Interviewer: The target is a phage tail assembly protein from Desulfovibrionaceae, possibly a single domain of it: MRKLTLSGQTFTINPLKGKDLKALKSQGFDLMSGGYSISDGMDAVFTAAGLDTAQTDELPFPDILALHKAIVGETFGVAEEEKN

The starting minibinder is: DKARGLAKAAANTFVADGAVYDLRKLIKEMKENPGRKKELAKIANDFIEYGRESLQEAKDILEEIQSNSPEAKKLKKKRKKVAKQLKEAAKKVN

Structure prediction before any mutation:
Amino acid sequence: MRKLTLSGQTFTINPLKGKDLKALKSQGFDLMSGGYSISDGMDAVFTAAGLDTAQTDELPFPDILALHKAIVGETFGVAEEEKN
Amino acid sequence: DKARGLAKAAANTFVADGAVYDLRKLIKEMKENPGRKKELAKIANDFIEYGRESLQEAKDILEEIQSNSPEAKKLKKKRKKVAKQLKEAAKKVN
Repeated sequence: MRKLTLSGQTFTINPLKGKDLKALKSQGFDLMSGGYSISDGMDAVFTAAGLDTAQTDELPFPDILALHKAIVGETFGVAEEEKN
Repeated sequence: DKARGLAKAAANTFVADGAVYDLRKLIKEMKENPGRKKELAKIANDFIEYGRESLQEAKDILEEIQSNSPEAKKLKKKRKKVAKQLKEAAKKVN
């Protein structure tokens, strides 16, 4: 579990579990191969990661993208040694 | 370790692939909605930057680990393909 601060707000970054990846894939958001719309799938990804989409919707869009990247990084075993 | 580095490079490559997908959708929307072109281009440029940063990180990792495994070679090819697609999509936005 990692924490990420974006625009003065701190988010807990939880990795997605295998069941979450399967559910997202069935919705058309296959994180293992790309080819999915990040904008269409990001709320489902954030929800699966335990984040409040009402809160994430208030972020500047570049911060929303940074949050999405952090979740993907935690899910696939990518360690972030440096923070924004 | 090379296995963790490869997973990190793969994750960054897949993120960039998703950004290309969104860019292609936005380009189509810009053509269909000329009155929203400026709004949609701003969003598209955010995706371009996201993809560019992710691809650069994947490239740096792949160069650092210097793996010749079949998995690494496949990922290098995928990263190059996605980089070409991002470049082509970015030209259509600007």

Designer: All structures and effects here come from computation, not from experiment.

Interviewer: Does K to H at position 8, in the binder's first helix, reduce its hold on the target?

Designer: No, the predicted hold becomes firmer, and this variant becomes the baseline. K8 has no lasting contact, whereas H8 rests against target F76 and G77, a surface that may suit a flat ring. The salt bridge to target K69 also passes from binder E57 to E53.

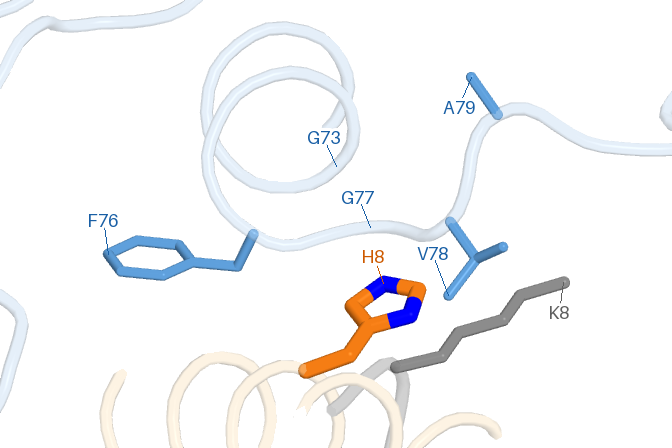
K to H at position 8, with the old side chain in gray, the new one in orange, and target residues including F76 and G77 in blue. Only one of the repeated predictions is pictured each time, with dashes for its possible hydrogen bonds; the text goes by what most predictions agree on, which may be fewer bonds.

Interviewer: Is G to V at position 18, together with I to W at position 43 in the second helix, likely to harm binding?

Designer: Yes, it is predicted to be harmful, so both are dropped. V18 presses on target Y36 and I38, which G18 only grazes, but W43 loses the contact with target F61. The binder shifts, trading contacts along its first helix and taking H8 off target F76 and G77. Neither substitution can be blamed alone.

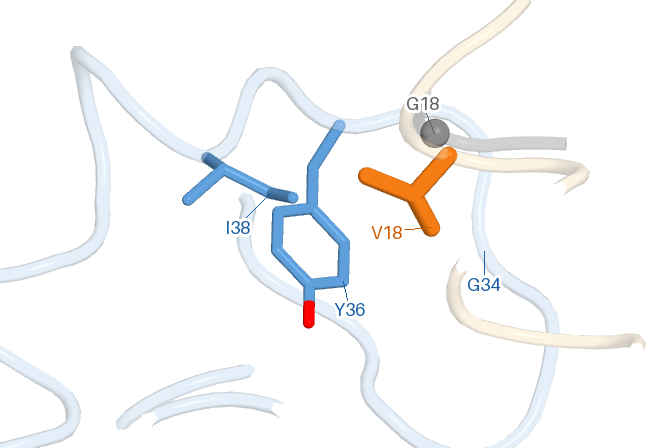
G to V at position 18, with target G34, Y36 and I38.

Interviewer: Is the interaction likely to be reinforced by D to H at position 22, in the first helix?

Designer: No, it is predicted to be severely undermined. D22 hydrogen-bonds to target S37 and S39 and to the backbone of I38 and S39. Histidine probably cannot replace that small carboxylate, and the variant has no reliable placement on the target.

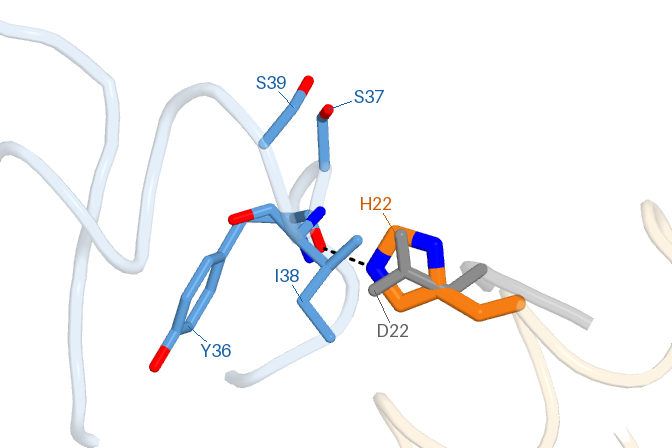
D to H at position 22, with target S37, I38 and S39.

Interviewer: Does D to K at position 22 improve recognition of the target?

Designer: No, predicted recognition worsens greatly, and D22 stays. Again the binder cannot be placed with confidence. Lysine is long and positive, and presumably cannot accept the hydrogen bonds that aspartate does.

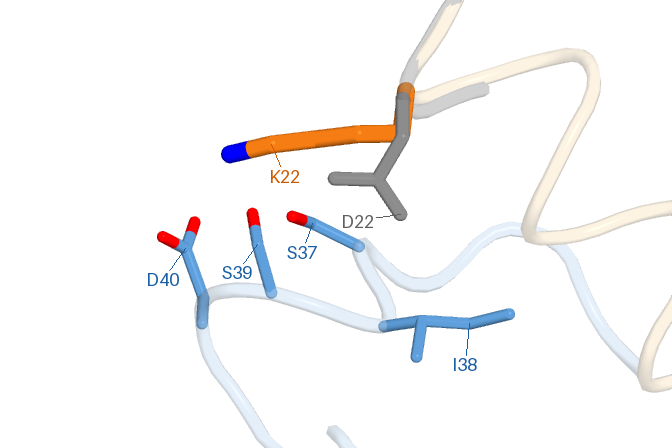
D to K at position 22, laid onto the earlier design's pose, with target S37 to D40.

Interviewer: Does F to L at position 14, in the first helix, gain or lose affinity against the baseline?

Designer: It loses predicted affinity and is set aside. Both side chains lie against target M32, S33 and G34, so the contacts do not explain the loss.

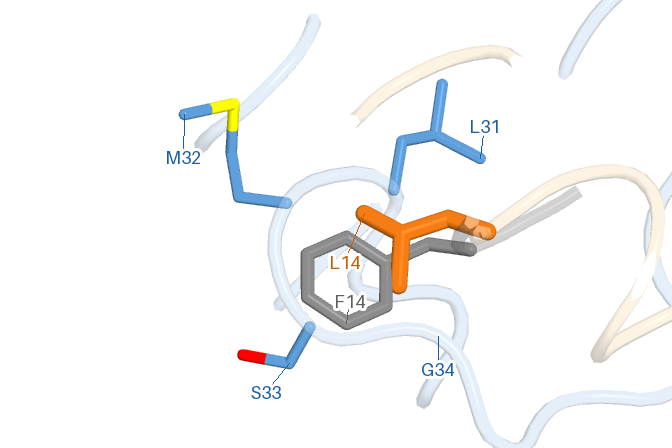
F to L at position 14, with target M32, S33 and G34.

Interviewer: Does combining V to I at position 15 with D to E at position 22 loosen the hold?

Designer: Yes, the modelled hold is greatly reduced. I15 still touches target V72, and E22 keeps aspartate's hydrogen-bond partners, but binder F47 loses target I38 and binder Y50 loses its packing against target H68. The longer acid may displace the binder, though this step cannot separate the substitutions. Neither is kept.

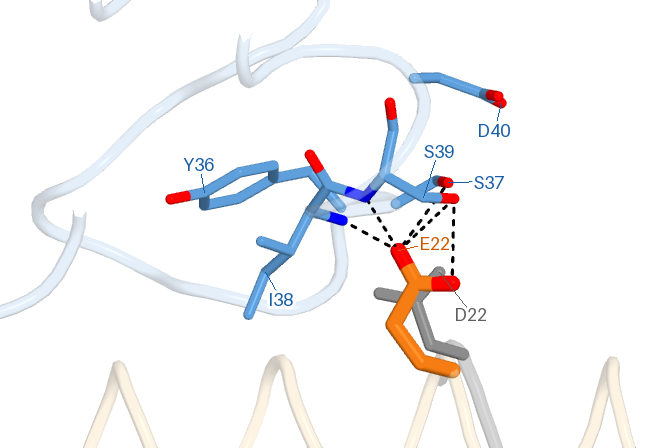
D to E at position 22, with target Y36 to D40.

Interviewer: Is A to L at position 11, in the first helix, likely to be harmful?

Designer: Yes, binding is expected to suffer, so A11 stays. Alanine touches target F76, and leucine reaches V72 as well. The space may simply fit a small side chain better.

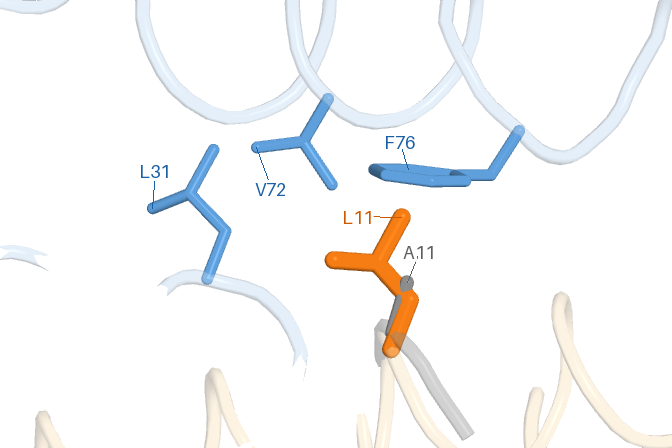
A to L at position 11, with target L31, V72 and F76.

Interviewer: Is the interaction likely to be reinforced by D to Y at position 46, in the second helix?

Designer: No, it is predicted to stay much as it is, and D46 remains. Either residue sits against target F61 and P62, and the ring finds no new partner.

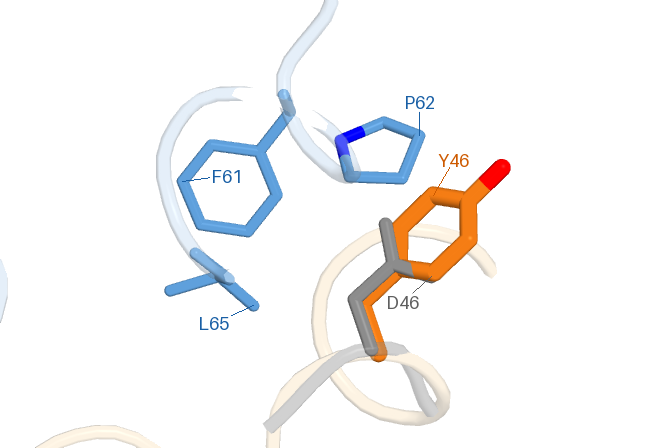
D to Y at position 46, with target F61, P62 and L65.

Interviewer: Does I to F at position 43 improve recognition?

Designer: No, computed recognition is essentially unaffected, so I43 remains. Both hydrophobic side chains meet target F61, which seems to accept either.

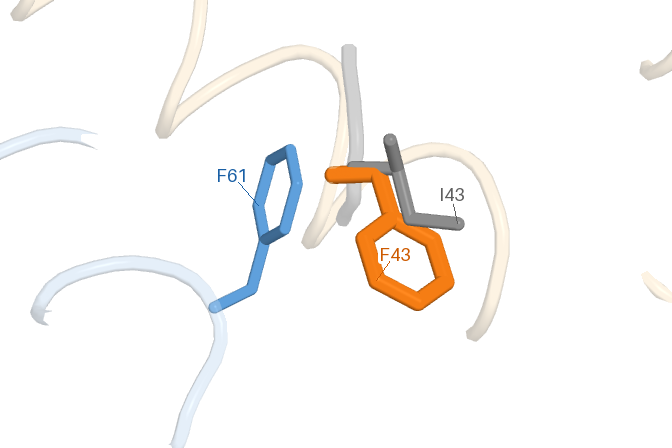
I to F at position 43, with target F61.

Interviewer: Does H to M at position 8 gain or lose affinity?

Designer: It loses predicted affinity, so H8 stays. Methionine keeps target G77 but gives up F76, and the salt bridge to target K69 returns from binder E53 to E57. Taken with lysine, this suggests a ring serves better here than a flexible chain.

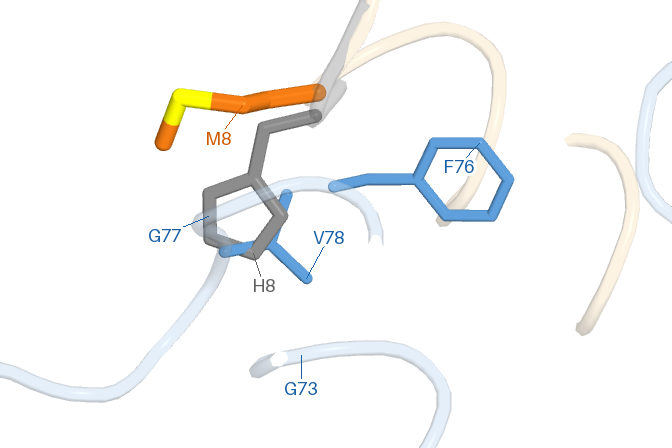
H to M at position 8, with target F76 and G77.

Interviewer: Does Y to I at position 21, in the first helix, reduce the hold?

Designer: No, the predicted hold becomes much firmer, and I21 joins the baseline. Tyrosine lies against target Y36 and S37; isoleucine also meets G35, and binder A7 now touches target M32. A compact, branched side chain may fit this loop better. Tyrosine also reaches target G35 in the starting design, so that contact alone is an unlikely explanation.

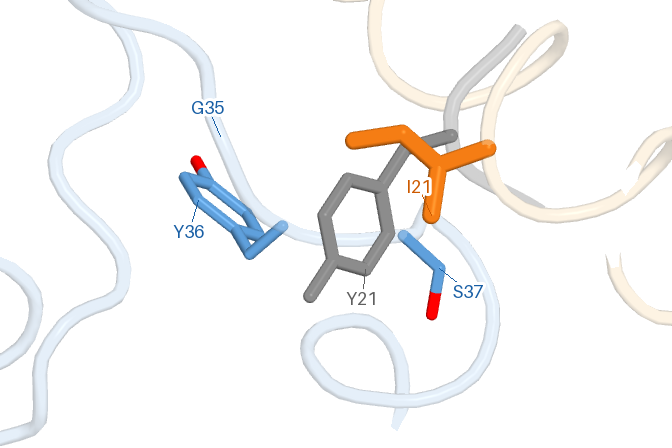
Y to I at position 21, with target G35, Y36 and S37.

Interviewer: Is F to L at position 47, in the second helix, likely to harm binding?

Designer: Yes, harm is predicted, and F47 stays. Phenylalanine spans target I38, F61 and L65. Leucine misses I38, probably leaving this hydrophobic patch less well filled.

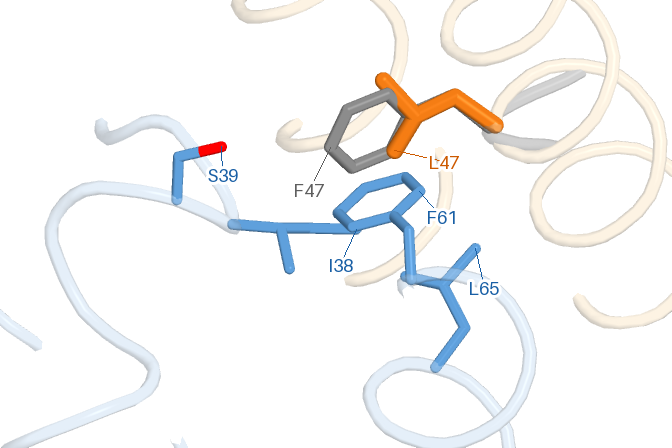
F to L at position 47, with target I38, F61 and L65.

Interviewer: Is the interaction likely to be reinforced by F to A at position 14?

Designer: Yes, the modelled interaction is reinforced, and A14 is carried forward. Alanine keeps target M32 but lets go of S33 and G34, while binder K78, in the third helix, gains a hydrogen bond to the backbone of target S33. Alanine may open room that leucine does not, although size alone cannot explain why leucine trails phenylalanine.

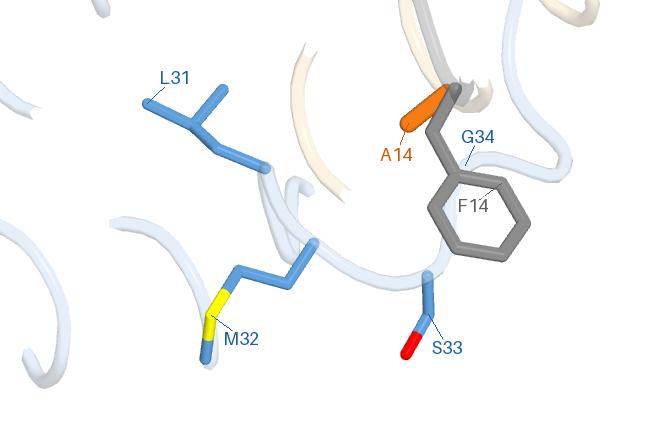
F to A at position 14, with target M32, S33 and G34.

Interviewer: Does K to R at position 25, in the first helix, improve recognition?

Designer: No, predicted recognition is about the same, so K25 remains. Both positive side chains hydrogen-bond to target S37 and form a salt bridge with target D40.

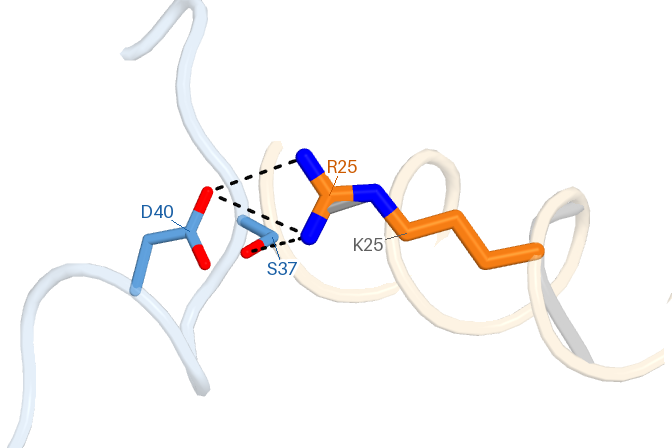
K to R at position 25, with target S37 and D40.

Interviewer: Does Y to D at position 50, in the second helix, gain or lose affinity?

Designer: It loses computed affinity, and Y50 stays. Tyrosine nestles among target I38, L65, H68 and K69, hydrogen-bonding to H68 and the K69 backbone. Aspartate gives up I38 and H68. It gains a salt bridge to target K69, and binder S54 adds a hydrogen bond there, but these apparently cannot make up for the ring.

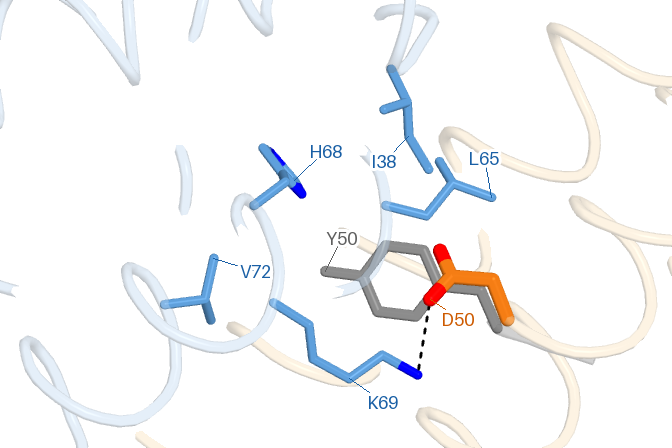
Y to D at position 50, with target I38, L65, H68 and K69.

Interviewer: Does D to S at position 1, together with A to R at position 7, reduce the hold?

Designer: No, the predicted hold becomes firmer, and both enter the baseline. At the binder's tip, S1 just brushes target N84, where D1 has no stable partner. In the first helix, R7 touches target M32 as alanine does. These contacts explain little, and neither substitution can take the credit alone.

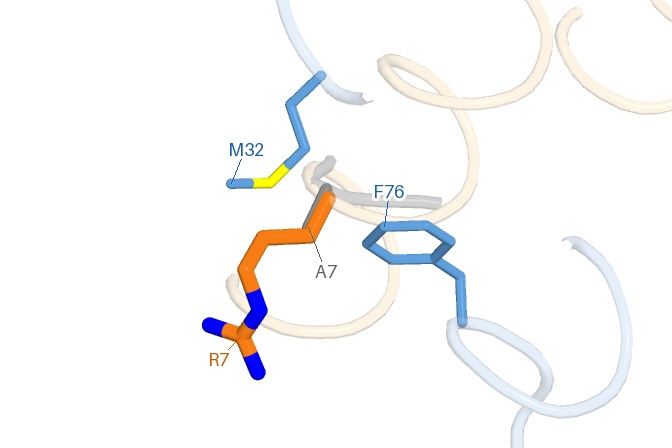
A to R at position 7, with target M32 and F76.

Interviewer: Is F to Y at position 47 likely to be harmful?

Designer: No, it is predicted to be roughly neutral, and F47 remains. Tyrosine covers the same target I38, F61 and L65, suggesting that the ring's reach is what matters.

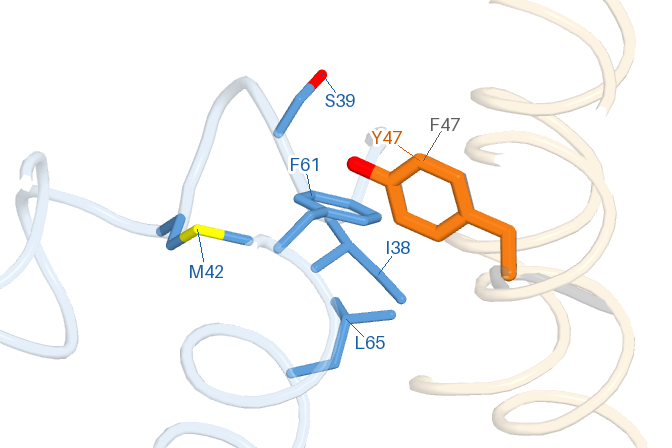
F to Y at position 47, with target I38, F61 and L65.

Interviewer: Is the interaction likely to be reinforced by R to A at position 4, in the first helix?

Designer: No, it is expected to be left about as it is, and R4 stays. Alanine loses a hydrogen bond to the backbone of target G77 and a salt bridge with target E82. These seem to add little, perhaps because water competes for them.

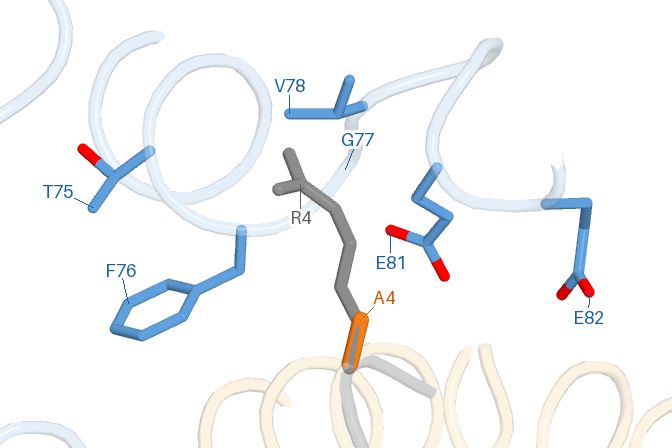
R to A at position 4, with target G77, E81 and E82.

Interviewer: Which variant ranks highest overall?

Designer: The one carrying S1, R7, H8, A14 and I21, which is predicted to bind far better than the start, with a confidently modelled interface: SKARGLRHAAANTAVADGAVIDLRKLIKEMKENPGRKKELAKIANDFIEYGRESLQEAKDILEEIQSNSPEAKKLKKKRKKVAKQLKEAAKKVN

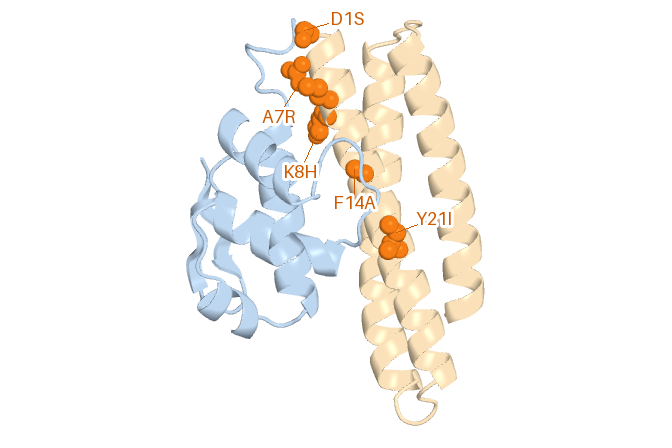
The whole final complex, with the target in pale blue, the binder in pale orange, and side chains that differ from the start as orange spheres.

Interviewer: What does this target want from a binder?

Designer: Along the target's stretch from M32 to D40, the predictions favor a first helix with alanine at 14, compact isoleucine at 21, a positive residue at 25 and, above all, aspartate at 22 for hydrogen bonding. Against target F76, they favor histidine at 8 and a small residue at 11. On the second helix, they favor aromatic rings at 47 and 50, covering target I38, F61, L65 and H68. Binder positions 4, 43 and 46 tolerate the single substitutions tried.

They disfavor histidine or lysine at 22, leucine at 11, 14 or 47, lysine or methionine at 8, and aspartate at 50. V18 with W43, and I15 with E22, are disfavored as pairs. Added contacts alone do not guarantee better predicted binding.